The target is the glycine cleavage system H protein from a Planctomycetota bacterium.

Target sequence: MSTGTIKFTESHNWINLKRKFVTLGVTEFLLNEMGNLISISLPKVGDEIVSGIAYGEIESMNELRDLVVPIDGEVIKTNMDLYTSLRKLQNDPYEEGWFAKVRILEPEKLDRLMDETEYIAYTKSLKKKRKK

Starting minibinder sequence: SKELEQAERALRKTISAAIEIFEEFGLDDLVKEMEELREQVNNGELTEDEIHEKQREIAKMIRALRKLQ

Here is the predicted structure of the unmutated complex.
């Protein structure tokens, strides 16, 4: 993520804003939690992203997770490499492991999302809940 | 096919979200239409192209109603 503003969600999606476009993916934290990945489902170019509605799925040996972001927009590009090489995602989630590029309708809505420091604090709070 | 099954799952999730907001607005006829669409998806009655077309239409309706809230 060399030139954008990166934000994070409670569902462990990252969103990198560059002008009116965002790139979407999931964090290393999520991937460490899921373990070995077996499949991914991404949107097609032209699909509409709707805040709070799954835009895709990611599956490991133990679980299936919906991919959700709190933005609205139109998919303009999908990383088709991930369908043949999930290793790119597991090894490089912030660069090669991107999911989709989206023309965002209301980029200002990203202002309320967590930055990296806030996201790190959030993941620490999740670890406290597991101590039981 | 995998692509069809993925599209069907995505549309079902969009349908569920649509039903929630249509109920909030009291749009009972639209709720009924979404329930019928869900049955069509579950019965394999839609092509992949039709599924993506419906997803886009419903997404736009959800977005429009959210602006009224």
């Amino acid at each position: 993520m060399s030139t954008g503003t990166i934000k994070f969600t409670e569902s462990h999606n990252w969103i990198n804003l560059k002008r009116k476009f965002v790139t979407l993916g999931v964090t290393e934290f999520l991937l460490n939690e899921m373990g070995n990945l077996i499949s991914i489902s991404l949107p097609k170019v032209g699909d509409e992203i709707v805040s709070g509605i799954a835009y895709g799925e990611i599956e490991s040996m133990n679980e299936l997770r919906d991919l959700v972001v709190p933005i609205d927009g139109e998919v303009i590009k999908t990383n088709m490499d991930l369908y043949t090489s999930l290793r790119k995602l597991q090894n490089d989630p912030y660069e090669e492991g991107w999911f989709a590029k989206v023309r965002i309708l209301e980029p200002e809505k990203l202002d309320r999302l967590m930055d990296e420091t806030e996201y790190i604090a959030y993941t620490k709070s999740l670890k406290k809940k597991r101590k039981k | 096919s995998k692509e069809l099954e993925q599209a069907e799952r995505a549309l079902r999730k969009t349908i569920s979200a649509a039903i929630e907001i249509f109920e909030e607005f009291g749009l009972d006829d639209l709720v009924k239409e979404m329930e019928e669409l869900r049955e069509q998806v579950n019965n394999g009655e839609l092509t992949e192209d039709e599924i993506h077309e419906k997803q886009r239409e419903i997404a736009k309706m959800i977005r429009a109603l959210r602006k009224l809230q």

Nothing here is measured at the bench: the structures and the effects on binding are all computed predictions.

Is binding to the target preserved when the binder takes the change A10→R, in helix 1?

Prediction: Preserved and improved. A10 has no steady contact with the target, whereas arginine reaches far enough to form a salt bridge with target D47, hydrogen-bond to the backbone of A54 and rest against Y55. Other contacts shift too: binder K2 gains a salt bridge to target E59, while helix 3 gives up polar contacts with target K44, D47 and E48. This mutant becomes the template, the best design so far, on which the next change is made and judged.

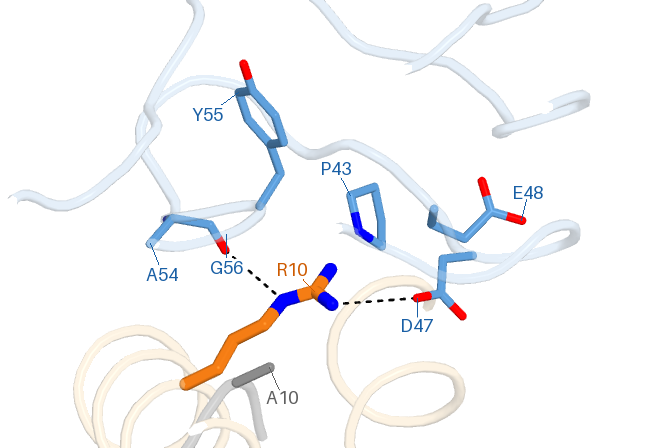
A10→R, with the old side chain in gray, the new one in orange, and target residues including D47, A54 and Y55 in blue. These views use one predicted model apiece and draw its polar contacts as dashes; the text goes by what most predictions agree on, which may be fewer bonds.

Is there any binding penalty from T14→I, one turn along the same helix?

Prediction: None; it's a bonus. Threonine only grazes target I53, while isoleucine settles against it, plausibly because a wholly nonpolar side chain better suits that hydrophobic neighbor. Binder R10 also rearranges, trading its bonds to target D47 and A54 for hydrogen bonds to S41 and the backbone of L42. I14 joins the template.

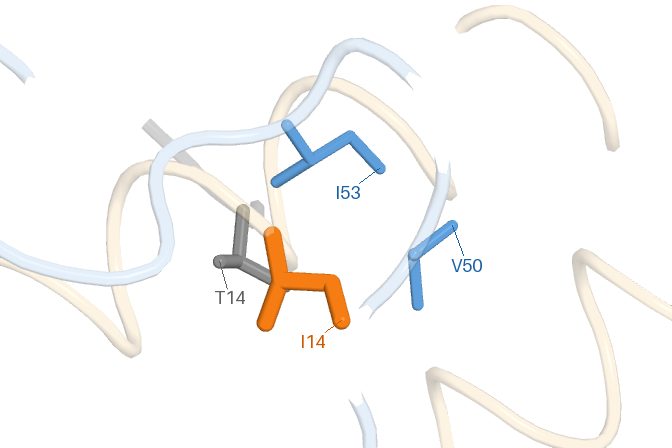
T14→I beside target V50 and I53.

Should we expect R10→D to boost binding?

Prediction: No, expect a steep decline. The template's arginine hydrogen-bonds to target S41 and L42 and leans on Y55. With aspartate, the binder cannot be placed reliably, so there are no new contacts to read. A short, negative side chain may be unwelcome near the target's acidic D47 and E57. The template keeps R10.

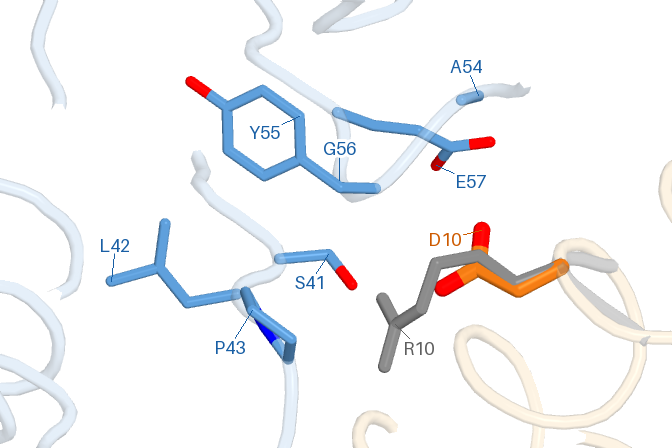
R10→D laid onto the template's pose, near target S41, L42, Y55 and E57.

Would the R63→I mutant, altered in helix 3, bind the target more weakly than the template, or more strongly?

Prediction: More strongly, most likely. Arginine forms salt bridges with target E48 and D72, hydrogen-bonds to the backbone of I49 and touches L105. Isoleucine gives up those bonds and simply lies against target V50 and D72. Exposed salt bridges compete with water and restrain a flexible side chain, so covering the nonpolar V50 may be the better bargain. I63 is carried forward.

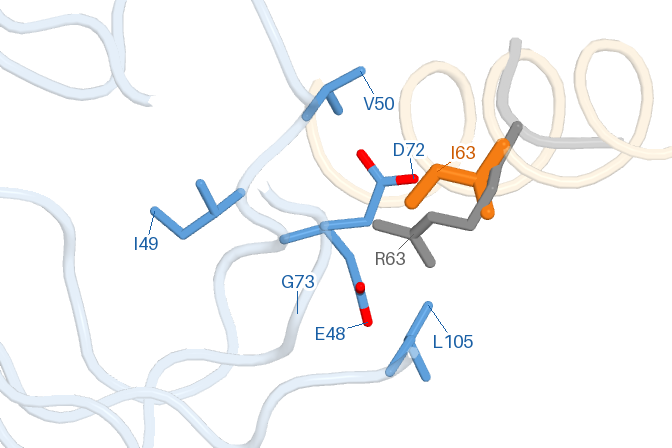
R63→I among target E48, I49, V50, D72 and L105.

What does I14→M, back in helix 1, do to affinity for the target?

Prediction: It leaves it about unchanged. Methionine keeps isoleucine's contact with target I53 and extends to V50. The added reach brings no clear benefit, perhaps because a more flexible chain costs more to hold in place. The template stays with isoleucine.

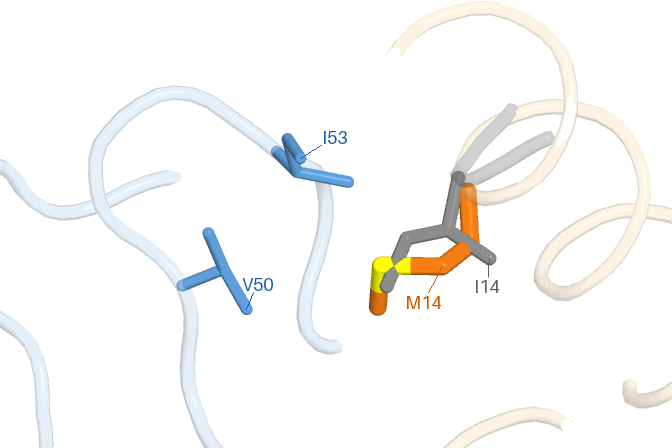
I14→M next to target V50 and I53.

Is binding preserved in the Q40→M mutant, where the change falls in binder helix 2?

Prediction: Yes, essentially preserved. Neither the polar glutamine nor the nonpolar methionine makes a lasting contact with the target, which fits a position away from the interface. The change is not kept.

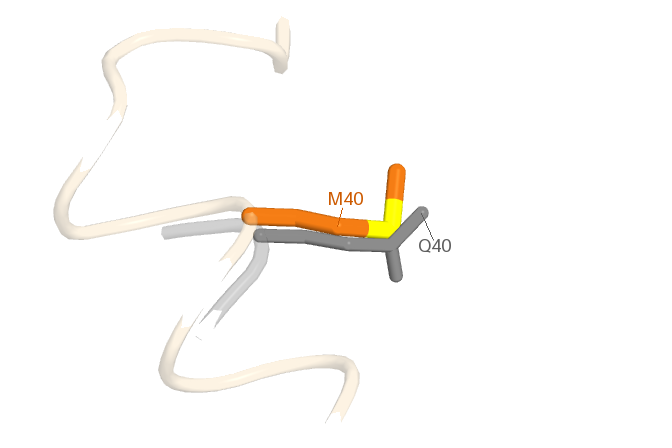
Q40→M, with no target residue near enough to draw.

Does L11→M, in helix 1, carry a binding penalty?

Prediction: None, and no bonus either. Although position 11 follows binder R10 directly, consecutive residues in a helix point in different directions, and neither leucine nor methionine engages the target steadily. The template retains L11.

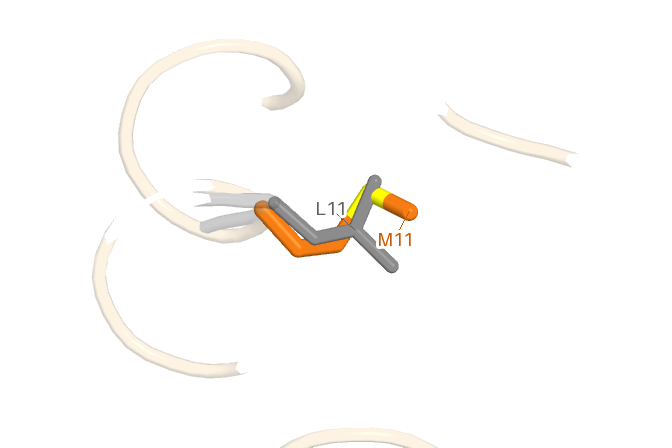
L11→M, with no target residue within drawing distance.

Should we expect a boost from making A7→L and E20→A together, both in helix 1?

Prediction: Yes, a boost is likely. Neither position has a steady target contact before or after, so direct contacts do not explain it. Nearby, binder Q6 now meets target E57, and binder R10 nestles against target A54 and G56. The helix may be steadier or seated a little differently, but we cannot credit either change alone. Both enter the template.

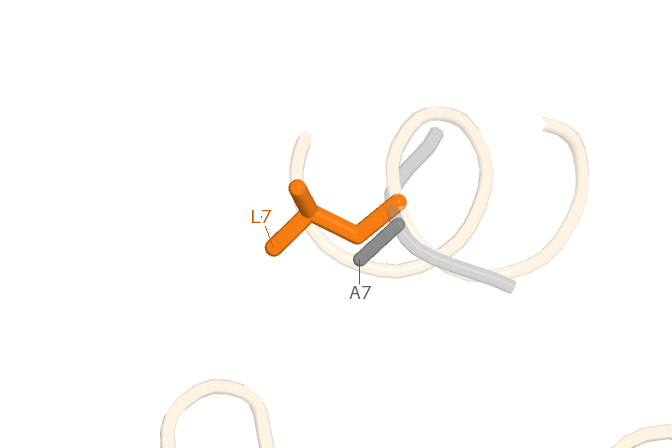
A7→L, one of the paired changes, with no target residue close enough to show.

Would D49→N, in binder helix 3, make binding weaker or stronger?

Prediction: Probably neither; the two are roughly equal. Aspartate forms a salt bridge with target K44, and asparagine, similar in shape but neutral, hydrogen-bonds to the same lysine. The charge itself therefore seems dispensable here. The template keeps D49.

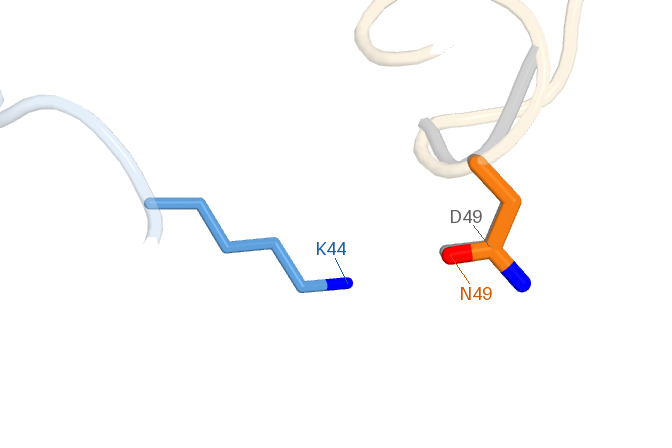
D49→N beside target K44.

What does R10→T do to affinity?

Prediction: It leaves it much the same. In the current template, arginine hydrogen-bonds to target S41 and the backbones of L42 and Y55, and lies along A54, Y55 and G56. Threonine retains only a nonbonded touch on Y55, and binder Q6 slips away from target E57. The contacts do not explain how so much can go at no apparent cost, which warns us against treating every modelled hydrogen bond as essential. R10 stays.

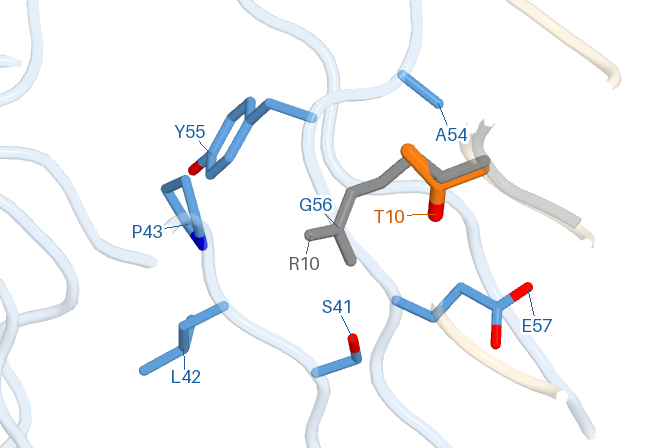
R10→T near target S41, L42, A54, Y55 and G56.

Is binding preserved with R10→V?

Prediction: No, it's reduced. Valine sits against target Y55 and G56 but makes none of arginine's hydrogen bonds. Elsewhere, binder R56 loses its bond to the backbone of target G46, although binder Q6 and I62 gain contacts. Valine is nearly threonine's shape, with a methyl in place of the hydroxyl, so the comparison suggests that some polarity helps at this spot. The template is unchanged.

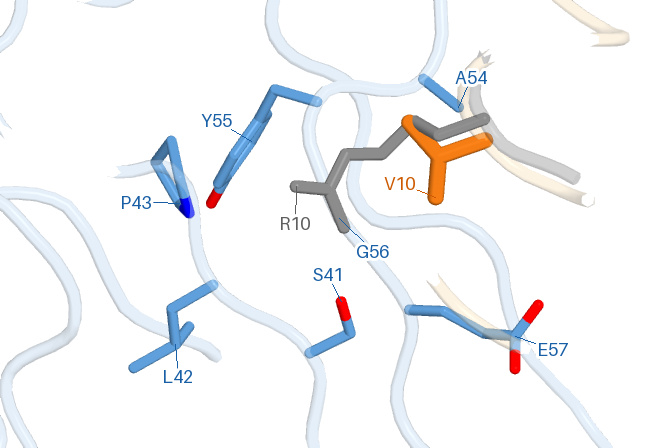
R10→V with target S41, L42, Y55 and G56 around it.

Any binding penalty from I14→W?

Prediction: Yes, a penalty. Where isoleucine rests on target I53, tryptophan covers both V50 and I53. Methionine reaches the same pair without harm, so the likelier trouble is the bulk of the rigid ring. It may nudge helix 1, since binder Q6 loses touch with target E57 and binder R10 with target A54. I14 remains.

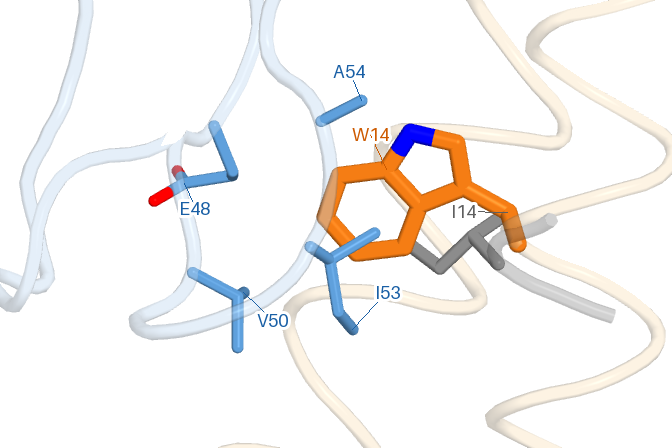
I14→W alongside target E48, V50, I53 and A54.

Should we expect I62→E, in helix 3, to strengthen binding?

Prediction: No, expect a large drop. Isoleucine only brushes target V50 and I53, yet with glutamate no dependable arrangement of the complex emerges. A charge beside that hydrophobic patch would be costly to strip of water, and the change might also disturb how the binder's own helices fit together. A light contact does not make a position free to vary. The template holds on to I62.

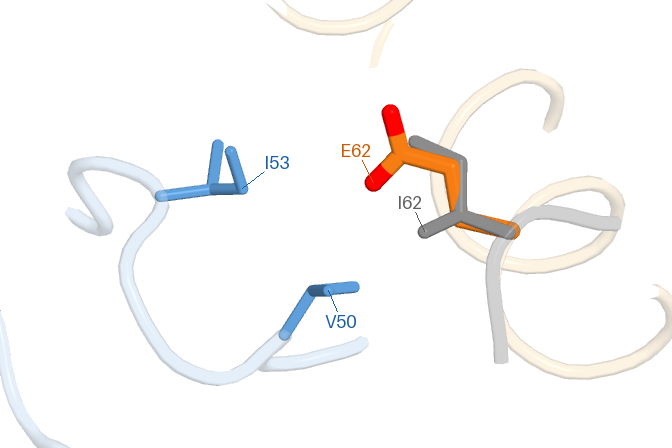
I62→E near target V50 and I53.

Would a mutant carrying both Q6→M and R10→H in helix 1 bind more weakly than the template, or more strongly?

Prediction: Far more weakly, most likely. Methionine still lies against target S41 and E57 but lacks glutamine's hydrogen bond to S39. Histidine loses arginine's hydrogen bonds and merely skims target A54, and binder K13 sits less snugly against target D66. Removing polar links from adjacent turns may loosen this stretch of helix, though neither change is tested alone and the blame cannot be divided. Neither is kept.

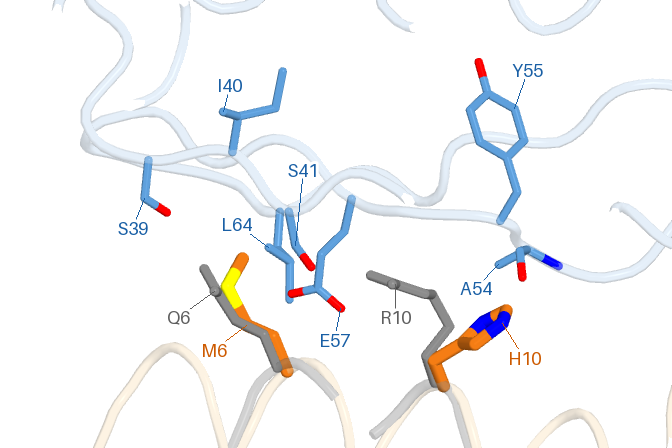
Q6→M and R10→H with target S39, S41, A54, Y55 and E57.

What does Q55→R, in binder helix 3, do to affinity?

Prediction: It lowers it. Arginine keeps glutamine's hydrogen bond to the backbone of target E48 and also reaches the backbone of A54. Its neighbor, binder R56, meanwhile loses its bond to target G46. The longer, charged side chain may unsettle its surroundings by more than the new bond repays, though the contacts alone do not decide this. Q55 stays in the template.

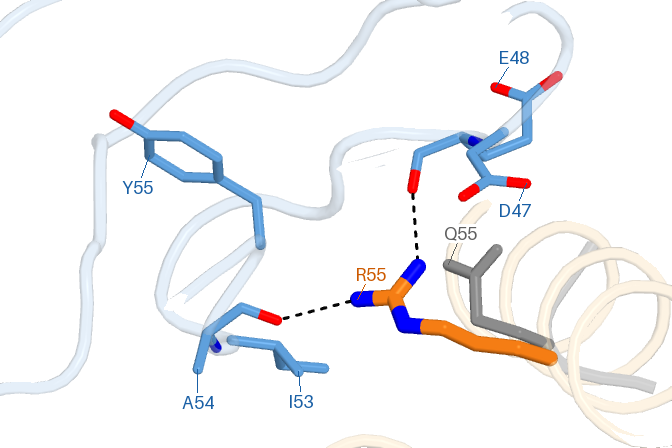
Q55→R near target D47, E48 and A54.

Is binding preserved with R56→Y, at the next binder position?

Prediction: No, it's reduced. Arginine, despite lying close to the like charge of target K44, forms a salt bridge with D47 and hydrogen-bonds to the backbones of V45 and G46. Tyrosine abandons these and rests on target E48, while binder R10 loses its bond to target L42. New contacts, including a salt bridge from binder K60 to target E48, apparently fail to compensate. The site seems to suit arginine's positive, hydrogen-donating tip, and the template keeps it.

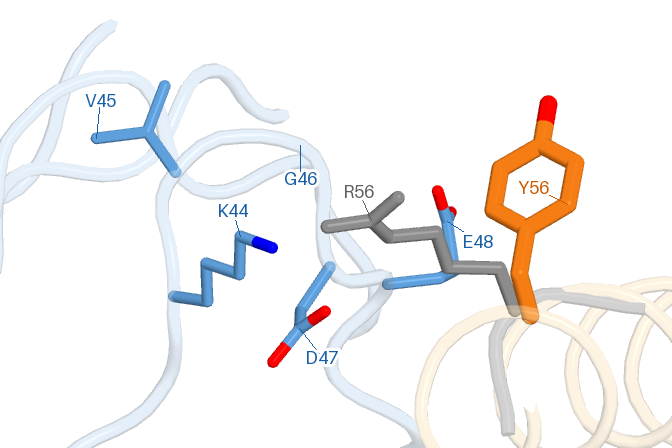
R56→Y beside target K44, V45, G46, D47 and E48.

Is there a binding penalty from R10→Y, in helix 1?

Prediction: Yes, a heavy one. Tyrosine hydrogen-bonds to target S41 and the backbone of E57 and presses against G56 and E57, but leaves behind arginine's contacts with L42, A54 and Y55. Binder Q6 switches its hydrogen bond from target S39 to E57, and binder K13 eases off target D66. Since threonine loses many of arginine's contacts harmlessly, a poor fit for the stiff ring is the more plausible cause. The change is not adopted.

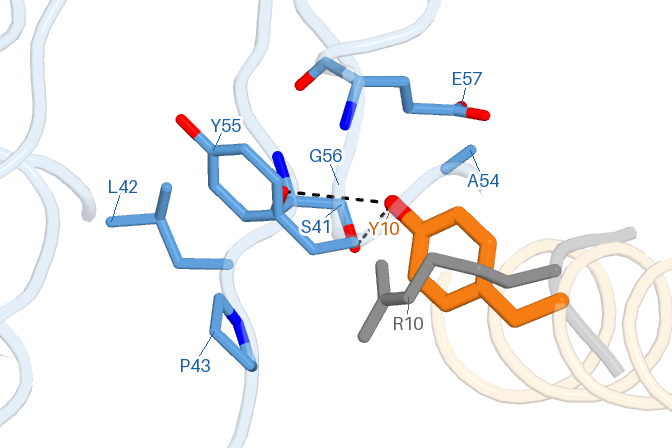
R10→Y among target S41, L42, Y55, G56 and E57.

The best design overall is the template carrying A7→L, A10→R, T14→I, E20→A and R63→I. It is predicted to bind far better than the starting design, and its interface is modelled with confidence.

Final sequence: SKELEQLERRLRKIISAAIAIFEEFGLDDLVKEMEELREQVNNGELTEDEIHEKQREIAKMIIALRKLQ

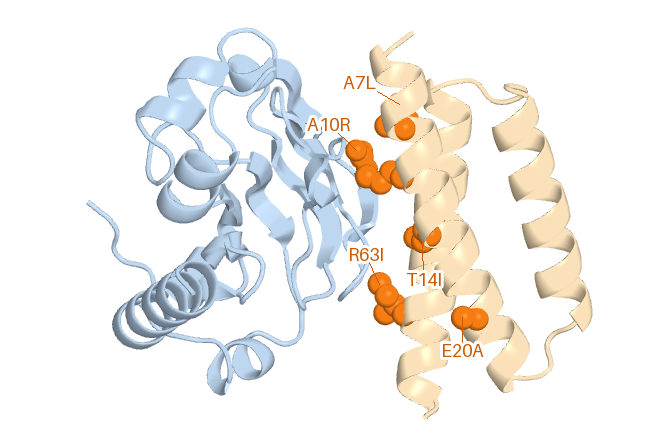
The whole final complex, with the target in pale blue, the binder in pale orange and the side chains that differ from the start as orange spheres.

What, then, does this target want from a binder? The predictions favor an interface built on helices 1 and 3, with medium-sized nonpolar side chains around target V50 and I53. That means isoleucine or methionine at binder position 14 and isoleucine at 62 and 63. Beside this patch, they favor arginine or threonine at binder position 10, facing target Y55, glutamine at 55 for the backbone of target E48, and arginine at 56 for target D47 and the backbone just before it.

Binder K2, R9 and K13 pair with the target's acidic E59, E57 and D66 in the model, though no mutant tests them. Binder L7 and A20 are favored as a pair without steady contacts of their own, while the changes tried at 11, 40 and 49 make little difference. The predictions argue against tryptophan at 14, valine at 10, arginine at 55 and tyrosine at 56, and most strongly against aspartate or tyrosine at 10, glutamate at 62, and methionine at 6 combined with histidine at 10.